Residue swaps in a nanobody designed against Spiroplasma dephospho-CoA kinase

The target was dephospho-CoA kinase from Spiroplasma, the enzyme that completes coenzyme A biosynthesis.

Target sequence: MKIIGVSGFIGSGKSTMLEHLSENPRIKVIEADKISKYVIYNKKILNFLKKFIPNSIENEKIERTVLRSELFNNHKLNEKFTKVAWPLISKEINLLIKKEINSDLIFVEAAVISGIKVKFDKTILLVKDNSQRIDRVRNRDNRDLKEIDSITEFQFKKLRKYKFDYILENNSDKQSFFKSIDDLIEKIKSED

The site comprised the target's strand segments around Val127 and from Tyr166 to Glu169, together with neighbouring loops and helices. The binder was a nanobody of 121 residues.

Starting binder sequence: QVQLVESGGGLVQPGGSLRLSCAASGFNFSSSIMYWVRQPPGKGLEWVSGIVISYDLKIYADSVEGRFTIIRDNDKKMVYLQMTSLKTEDTAVYYCAKGNLINRGNADLYEGQGTQVTVSS

Predicted complex (target, then binder):
């Protein structure tokens, strides 16, 4: 069983890739964002929010939209938060990996895989043409260009020094993209 | 029709510098992934450096990191490899390549005849 890390810039098509992967019963997909939804209620994280981002929390209930905005508008605060949150998220992901017994591959996806404390056998960066990626996010999420640029800069700062094993392009039609994913899977399975 | 033309090779002394050029045509350069591979004498191809053009995202083989810089020029549709602190083990034919996947050691999509770099006292 091999553990594969996946990151991609906002709007690069990660959800489409993960949906395709999930169709294979021998592939397990773990999304760090889904894990974070319940891990952020850990006492260490709640205490951090009460101290440093009190407007994101009321009666131990987290306002996720406020939290997201505060973290993307303040890079130093985001770094402090990730130092608390990512070890806890990583611990949960490693427990899920340890429990998995029926898969040939486990894919772990995160916006910034470089912060996840998991031993990956291989790592993939998903990329898409900048203009197409930005148009996709604007149409899908109704976000302005300044917010998209801020998120992209954050991901770039964190990912630019990370040594990915593969870079996968999503600039073609959906069928060509799925074939590229399938070809990469077969290559990874055939490697020792 | 995709065309990649390498140039700028030559003979240099150890510790020297050289800049390779790759002229690209026949495809959407700004949305491409471009890379340099090399073939040392009597050896197979090895991956050197790559760039995701649209992001200016640069990656390097461990053997060249800190010594080589890959550079894009979108207006001229050029990719450069600025080489410094050259060593005798950098002696190879260098090829420019375009492709959908970057793997350290993947050279399936390179084009042209390459350019010779010889590092020798």
């Amino acid at each position: 069983m091999k553990i594969i890390g996946v990151s991609g810039f906002i709007g690069s098509g990660k959800s489409t890739m993960l949906e395709h992967l999930s169709e294979n019963p021998r592939i397990k997909v773990i999304e760090a964002d889904k894990i974070s939804k319940y891990v952020i209620y850990n006492k260490k994280i709640l205490n951090f929010l009460k101290k440093f981002i009190p407007n994101s929390i009321e009666n131990e209930k987290i306002e996720r939209t406020v939290l997201r905005s505060e973290l993307f508008n303040n890079h130093k605060l985001n770094e402090k938060f990730t130092k608390v949150a990512w070890p806890l998220i990583s611990k949960e992901i490693n427990l899920l990996i340890k429990k998995e017994i029926n898969s040939d591959l486990i894919f772990v996806e995160a916006a910034v895989i470089s912060g996840i404390k998991v031993k990956f056998d291989k790592t993939i960066l998903l990329v898409k043409d900048n203009s197409q990626r930005i148009d996709r996010v604007r149409n899908r999420d109704n976000r302005d260009l300044k917010e998209i640029d801020s998120i992209t800069e954050f991901q770039f700062k964190k990912l630019r020094k990370y040594k990915f094993d593969y870079i996968l392009e999503n600039n073609s039609d959906k069928q060509s993209f799925f074939k590229s994913i399938d070809d990469l899977i077969e290559k990874i399975k055939s490697e020792d | 029709q995709v065309q990649l033309v390498e140039s700028g090779g030559g003979l240099v002394q150890p510790g020297g510098s050289l800049r390779l050029s790759c002229a690209a045509s026949g495809f959407n350069f700004s949305s491409s992934i471009m890379y340099w591979v090399r073939q040392p004498p009597g050896k197979g191809l090895e991956w050197v450096s790559g760039i995701v053009i649209s992001y200016d995202l640069k990656i390097y083989a461990d053997s060249v990191e800190g010594r080589f810089t890959i550079i894009r020029d979108n207006d001229k549709k050029m990719v450069y490899l600025q080489m410094t602190s050259l060593k005798t083990e950098d002696t190879a034919v260098y090829y420019c390549a375009k492709g959908n996947l970057i793997n350290r050691g993947n050279a399936d999509l390179y084009e042209g005849q390459g350019t010779q770099v010889t590092v020798s006292s």

Residues were numbered sequentially along each chain, not by an antibody scheme. All structures and effects on binding were computed, and none was measured. Every swap was made in the binder, and each trial was built on and compared with the current lead, initially the starting design.

Trial 1 swapped Asn103 to Asp. The asparagine had hydrogen-bonded to target Tyr166 and rested against both that residue and target Lys187. For this variant, the predicted strength of binding grew greatly, and it became the current lead. Asp103 kept both neighbours and traded the hydrogen bond for a salt bridge with Lys187, which probably outweighed repulsion from nearby target Glu191. Binder Leu101 also reached Tyr166 and binder Arg104 paired its backbone with target Asp165, while binder Val52 left target Ile167.

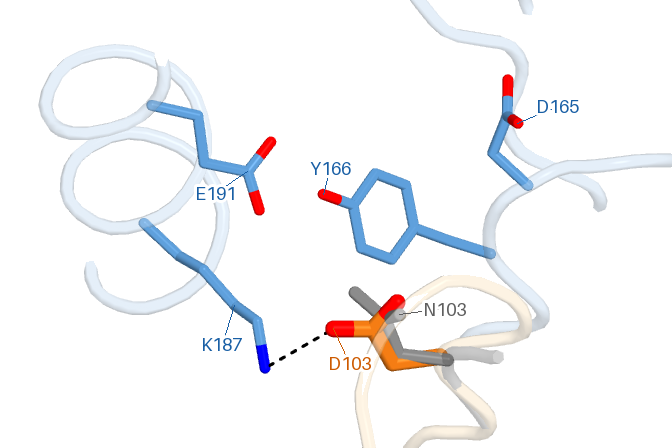
Asn103 to Asp beside target Tyr166, Lys187 and Glu191, with the old side chain gray, the new one orange and target residues blue. The close-ups each come from a single predicted structure, whose polar contacts are dashed; the text counts only contacts that most of the models share.

Trial 2 swapped Gly105 to Arg, at a position with no lasting target contact. The modelled effect was a probable wash, and the swap was not kept. Arg105 lay near the similarly charged target Lys122 and found no favourable partner, which may explain the lack of gain.

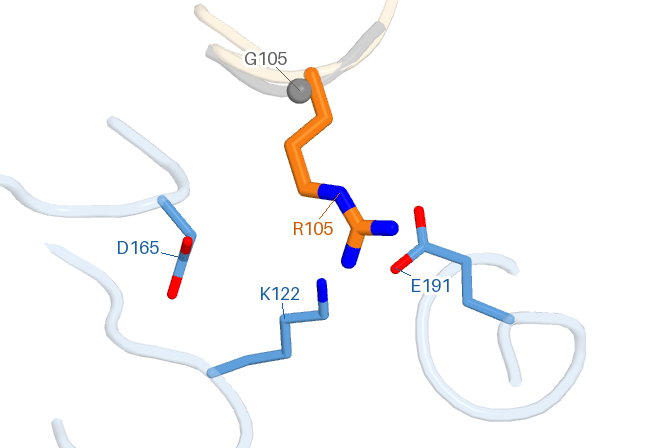
Gly105 to Arg, with target Lys122, Asp165 and Glu191.

Trial 3 swapped Asn106 to Gly. The asparagine had made no consistent contact with the target. Against the variant, the predicted advantage went to the current lead. Gly106 made no such contact either, so the contacts did not explain the loss, although glycine may have loosened the loop.

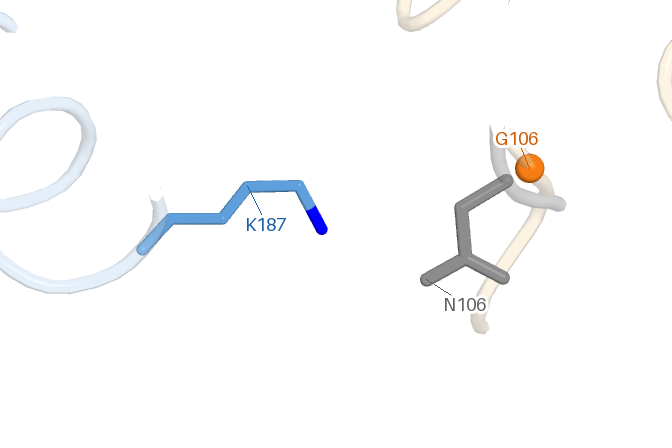
Asn106 to Gly, with target Lys187.

Trial 4 combined Ile59 to Thr, Asn100 to Ser and Arg104 to Leu. Ile59 had leaned on target Ile167, and Asn100 had paired its backbone with target Glu169 and hydrogen-bonded to target Ser180. Arg104 had lain along target Lys163 and Asp165, bonding to the backbone of target Phe164 and Asp165. The mutant was predicted to be strongly affinity-reducing and was discarded. It could not be placed reliably on the target. Disturbed bonding along the strand was a plausible cause, but no single swap could be blamed.

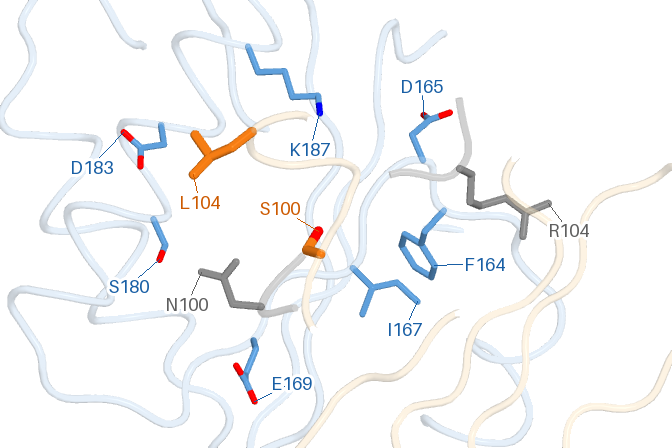
Arg104 to Leu and Asn100 to Ser laid onto the earlier design's pose, with target Phe164, Asp165, Glu169 and Ser180.

Trial 5 combined Ser31 to Gly, Val52 to Ser and Tyr55 to Ala. Ser31 had touched target Asp129 and Asn171, and Val52 had met target Val127. Tyr55 had nestled among target Phe9, Val127, Lys128 and Asn130, hydrogen-bonding to the Lys128 backbone and to target Arg133. The computed strength of binding shrank sharply, and the current lead stood. No dependable binding geometry emerged. All three swaps shortened or removed side chains, so together they probably stripped too much packing from this patch.

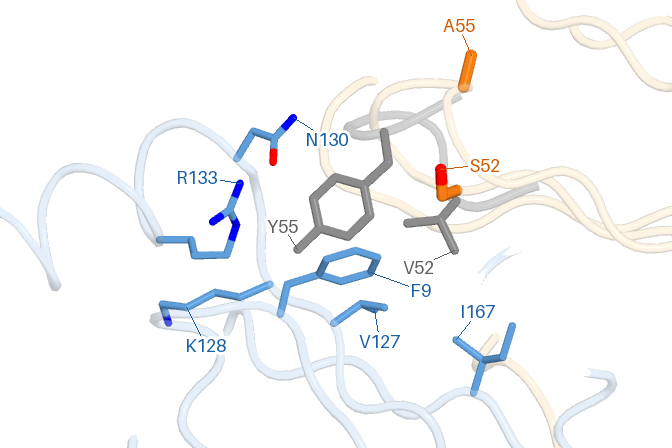
Tyr55 to Ala and Val52 to Ser laid onto the earlier design's pose, with target Phe9, Val127, Lys128 and Asn130.

Trial 6 combined Tyr55 to Phe, Ile59 to Leu and Leu101 to Trp. Tyr55 and Ile59 had the contacts described above, while Leu101 had sat against target Tyr166, Leu168 and Leu184. The prediction was a probable severe impairment, and the swaps were dropped. The variant's position on the target was uncertain. Loss of the tyrosine hydroxyl, altered branching at position 59 or crowding by tryptophan could each have contributed.

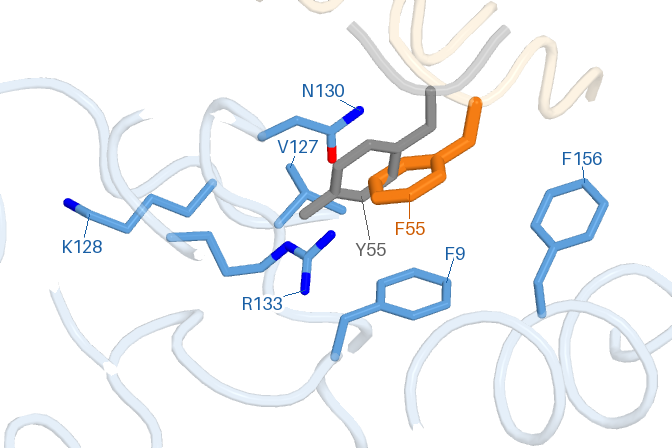
Tyr55 to Phe, with target Phe9, Val127, Lys128, Asn130 and Arg133.

Trial 7 swapped Leu57 to Pro. The leucine had rested on target Phe156 and Arg160. In predicted binding, the current lead held a large advantage, and the variant had no well-defined placement. Proline lacks both leucine's reach and a backbone amide hydrogen, so it may have removed the packing and distorted the segment carrying binder Tyr55.

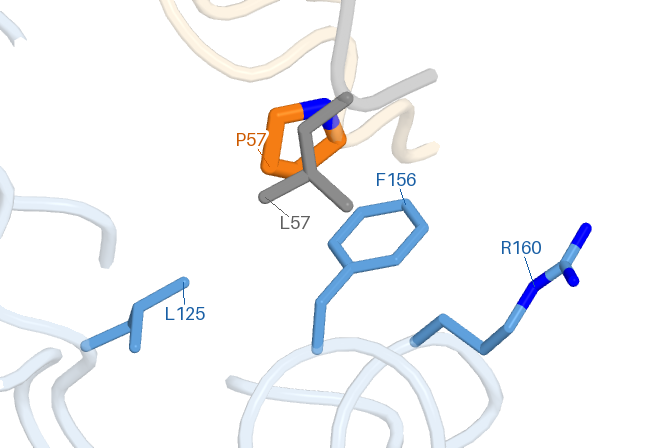
Leu57 to Pro, with target Leu125, Phe156 and Arg160.

Trial 8 swapped Ser54 to Asp. The serine had hydrogen-bonded to target Asp129 and, through both side chain and backbone, to target Asn130. The mutant was classed as strongly affinity-reducing in the prediction and was set aside. Asp54 still bonded to the Asn130 backbone, but the bond to Asp129 gave way to a close approach of negative charges, the likely source of the penalty.

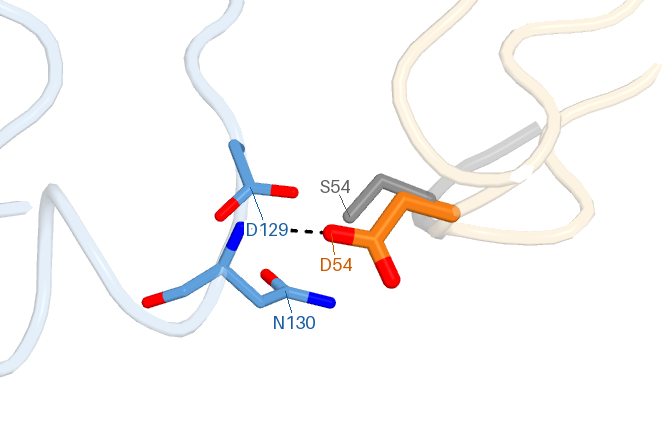
Ser54 to Asp, with target Asp129 and Asn130.

Trial 9 swapped Ser54 to Gln, again replacing the partner of target Asp129 and Asn130. The expected strength of binding shrank, and serine was retained. Gln54 bonded to the backbone of target Lys128 and Asn130, and binder Val52 and Tyr55 gained contacts, but the hydrogen bond to Asp129 was again missing. Both results suggested that a small hydroxyl suited this spot better than a larger polar group, especially an acidic one.

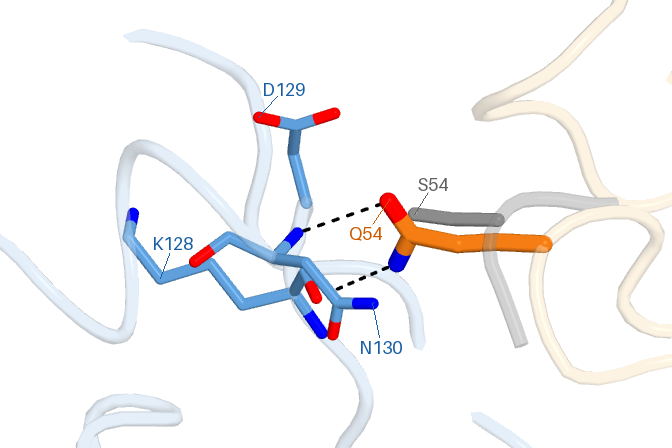
Ser54 to Gln, with target Lys128, Asp129 and Asn130.

Trial 10 combined Ile33 to Met, Gly105 to Arg and Asn106 to Ser. Ile33 had touched target Glu169, whereas the other two had no regular partners. The modelled effect was a probable improvement, and all three swaps entered the current lead. Met33 spanned target Val127, Ile167 and Glu169, with a backbone hydrogen bond to the last, although binder Asn100 lost its packing there. Arg105 formed a salt bridge with target Asp165 while still near target Lys122, and Ser106 only grazed target Lys187. Broader packing and the new ion pair may both have helped, but the credit could not be divided, and Arg105 alone had been neutral.

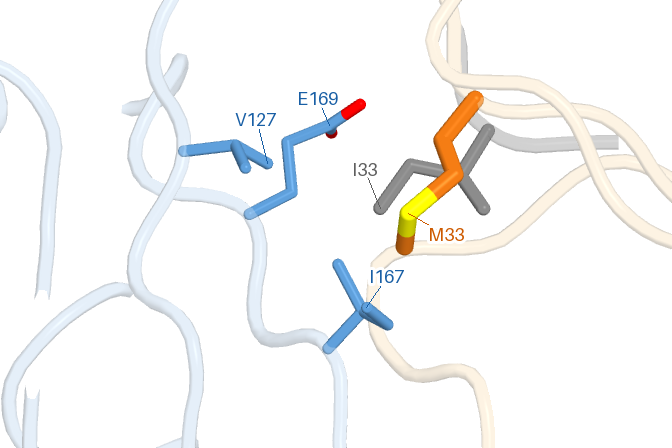
Ile33 to Met, with target Val127, Ile167 and Glu169.

Trial 11 swapped Asp108 to Ser, where the aspartate had no persistent target partner. Predicted binding was a tie with the current lead, which stayed unchanged. Ser108 was also clear of the target, so the charge there apparently mattered little.

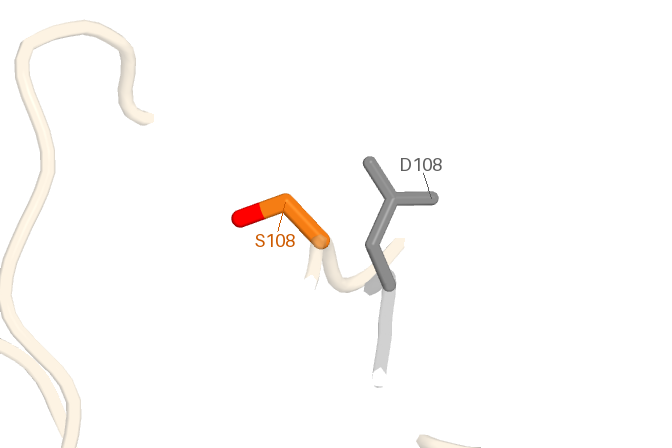
Asp108 to Ser, with no target residue close enough to be drawn.

Trial 12 combined Ile59 to Tyr, Gly99 to Lys and Ile102 to Gly. Ile59 had leaned on target Ile167, Gly99 had brushed target Glu169, and Ile102 had paired its backbone with that of Ile167. The computed classification was strongly affinity-reducing, and the mutant was rejected. No trustworthy complex was obtained. Added bulk at positions 59 and 99 or a slacker backbone at 102 might have upset the fit, but these effects were not separated.

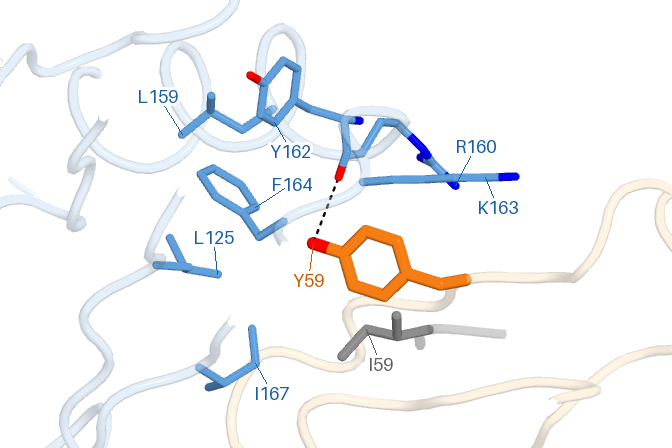
Ile59 to Tyr, with target Leu125, Arg160, Lys163, Phe164 and Ile167.

Trial 13 combined Met33 to Ile, Ile102 to Met and Arg105 to Lys. Met33 had covered target Val127, Ile167 and Glu169, Ile102 had bonded to the Ile167 backbone, and Arg105 had paired with target Asp165. The predicted strength of binding shrank, and none of the swaps was kept. Ile33 retained the packing without the backbone bond to Glu169, and Lys105 scarcely reached Asp165. Met102 kept its backbone bond and added packing on Ile167. The lost polar interactions may have outweighed the packing gained there and at binder Val52 and Asn100.

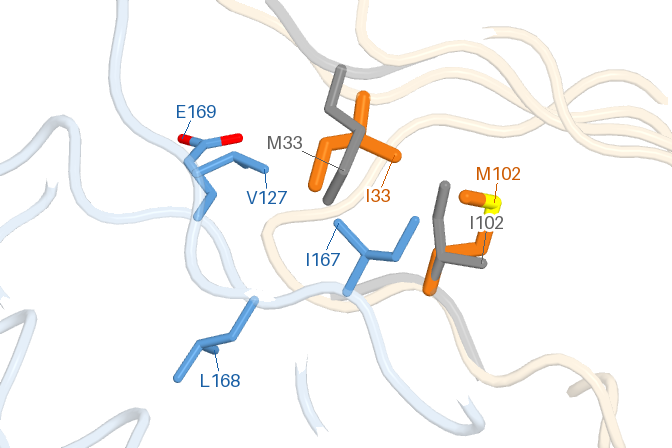
Met33 to Ile and Ile102 to Met, with target Val127, Ile167, Leu168 and Glu169.

Trial 14 combined Tyr55 to Gly, Ile59 to Leu and Ile102 to Met. Tyr55 had engaged target Phe9, Val127, Lys128 and Asn130, and both isoleucines had contacted target Ile167. The modelled effect was a probable large impairment, leaving the current lead in place. Leu59 and Met102 still held Ile167, but Gly55 lost all of the tyrosine's contacts. Binder Ser31 also disengaged and binder Ser54 lost a backbone bond, while binder Ile53 and Asp56 found new partners. Removal of the ring was the likeliest cause, though it was not tested alone.

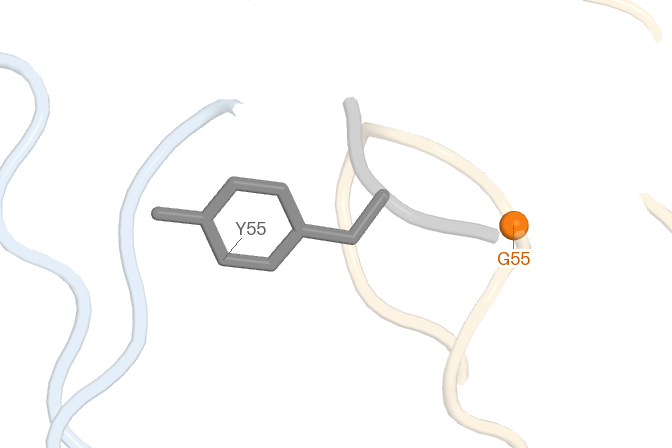
Tyr55 to Gly, with the old binder laid onto the new pose and no target residue close enough to be drawn.

Trial 15 swapped Ile102 to Leu, at the residue whose backbone paired with target Ile167. The predicted advantage lay with the current lead, so isoleucine stayed. The backbone bond survived and binder Val52 gained contact with Ile167, leaving the loss unexplained by contacts. Isoleucine's beta branch may have better supported an extended backbone.

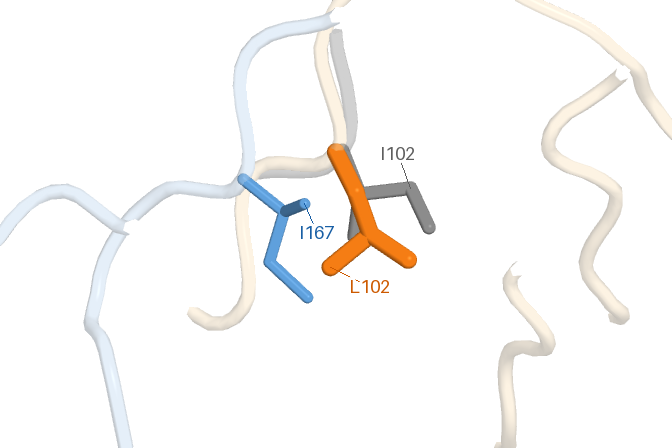
Ile102 to Leu, with target Ile167.

Trial 16 swapped Leu57 to Phe, replacing the side chain that lay on target Phe156 and Arg160. The mutant was predicted to be affinity-neutral and was not adopted. Phe57 kept those neighbours and also reached target Phe9, Leu125 and Leu159, while binder Arg104 met target Phe164. However, binder Ser54 lost its backbone bond to target Asn130, so the cost of accommodating the ring may have cancelled its wider coverage.

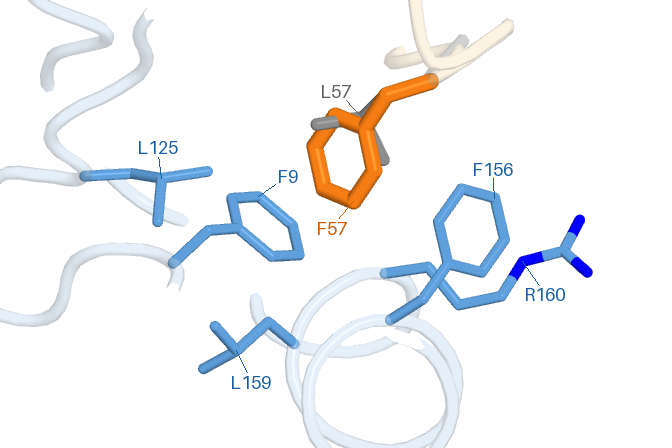
Leu57 to Phe, with target Phe9, Leu125, Phe156, Leu159 and Arg160.

Trial 17 swapped Asp103 to Met. The aspartate had rested on target Tyr166 and formed a salt bridge with target Lys187, close to target Glu191. The computed strength of binding shrank, and aspartate was retained. Met103 still touched Tyr166 and Lys187 but, like the original asparagine, could not form an ion pair. This supported the inference that negative charge was the useful feature there.

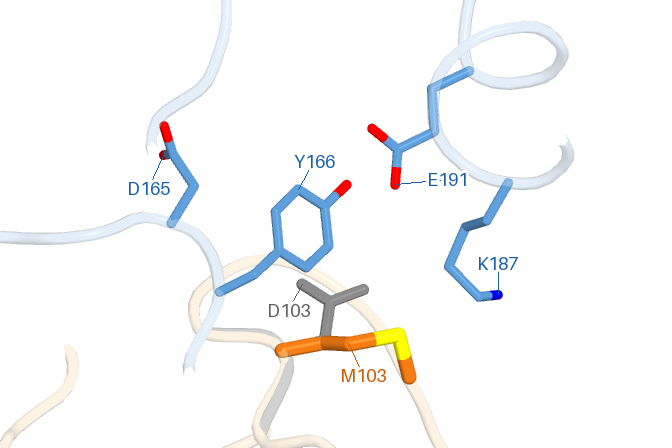
Asp103 to Met, with target Tyr166, Lys187 and Glu191.

The best design overall came from trial 10 and carried Ile33 to Met, Asn103 to Asp, Gly105 to Arg and Asn106 to Ser. It was predicted to bind far better than the starting design, with a confidently modelled interface.

Final binder sequence: QVQLVESGGGLVQPGGSLRLSCAASGFNFSSSMMYWVRQPPGKGLEWVSGIVISYDLKIYADSVEGRFTIIRDNDKKMVYLQMTSLKTEDTAVYYCAKGNLIDRRSADLYEGQGTQVTVSS

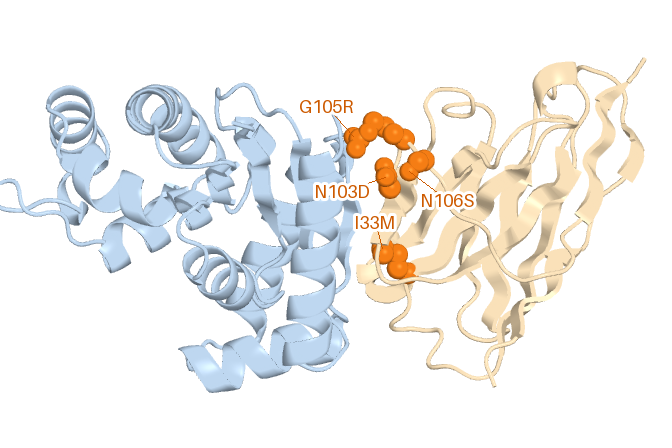
The whole final complex, with the target pale blue, the binder pale orange and side chains that differ from the start as orange spheres.

The predictions favoured a binder whose residues 100, 102 and 104 paired their backbones with target Glu169, Ile167 and Asp165, with binder Leu101 against the hydrophobic surface alongside. Isoleucine was preferred to leucine at binder position 102. The clearest gain came from an acid at binder position 103, facing target Lys187. Binder Met33 across the strands and Arg105 near target Asp165 were favoured as a group with binder Ser106. Binder Asp62 and Glu65 formed salt bridges with target Lys163 but were never varied.

On the adjoining patch, the predictions favoured a small hydroxyl at binder position 54 and leucine or phenylalanine at 57. They also supported keeping binder Tyr55 and Ile59, though these were changed only alongside other residues. They argued against an acid beside target Asp129, proline at binder position 57 and glycine at 106, and they did not reliably reward extra packing when a hydrogen bond or salt bridge was lost with it.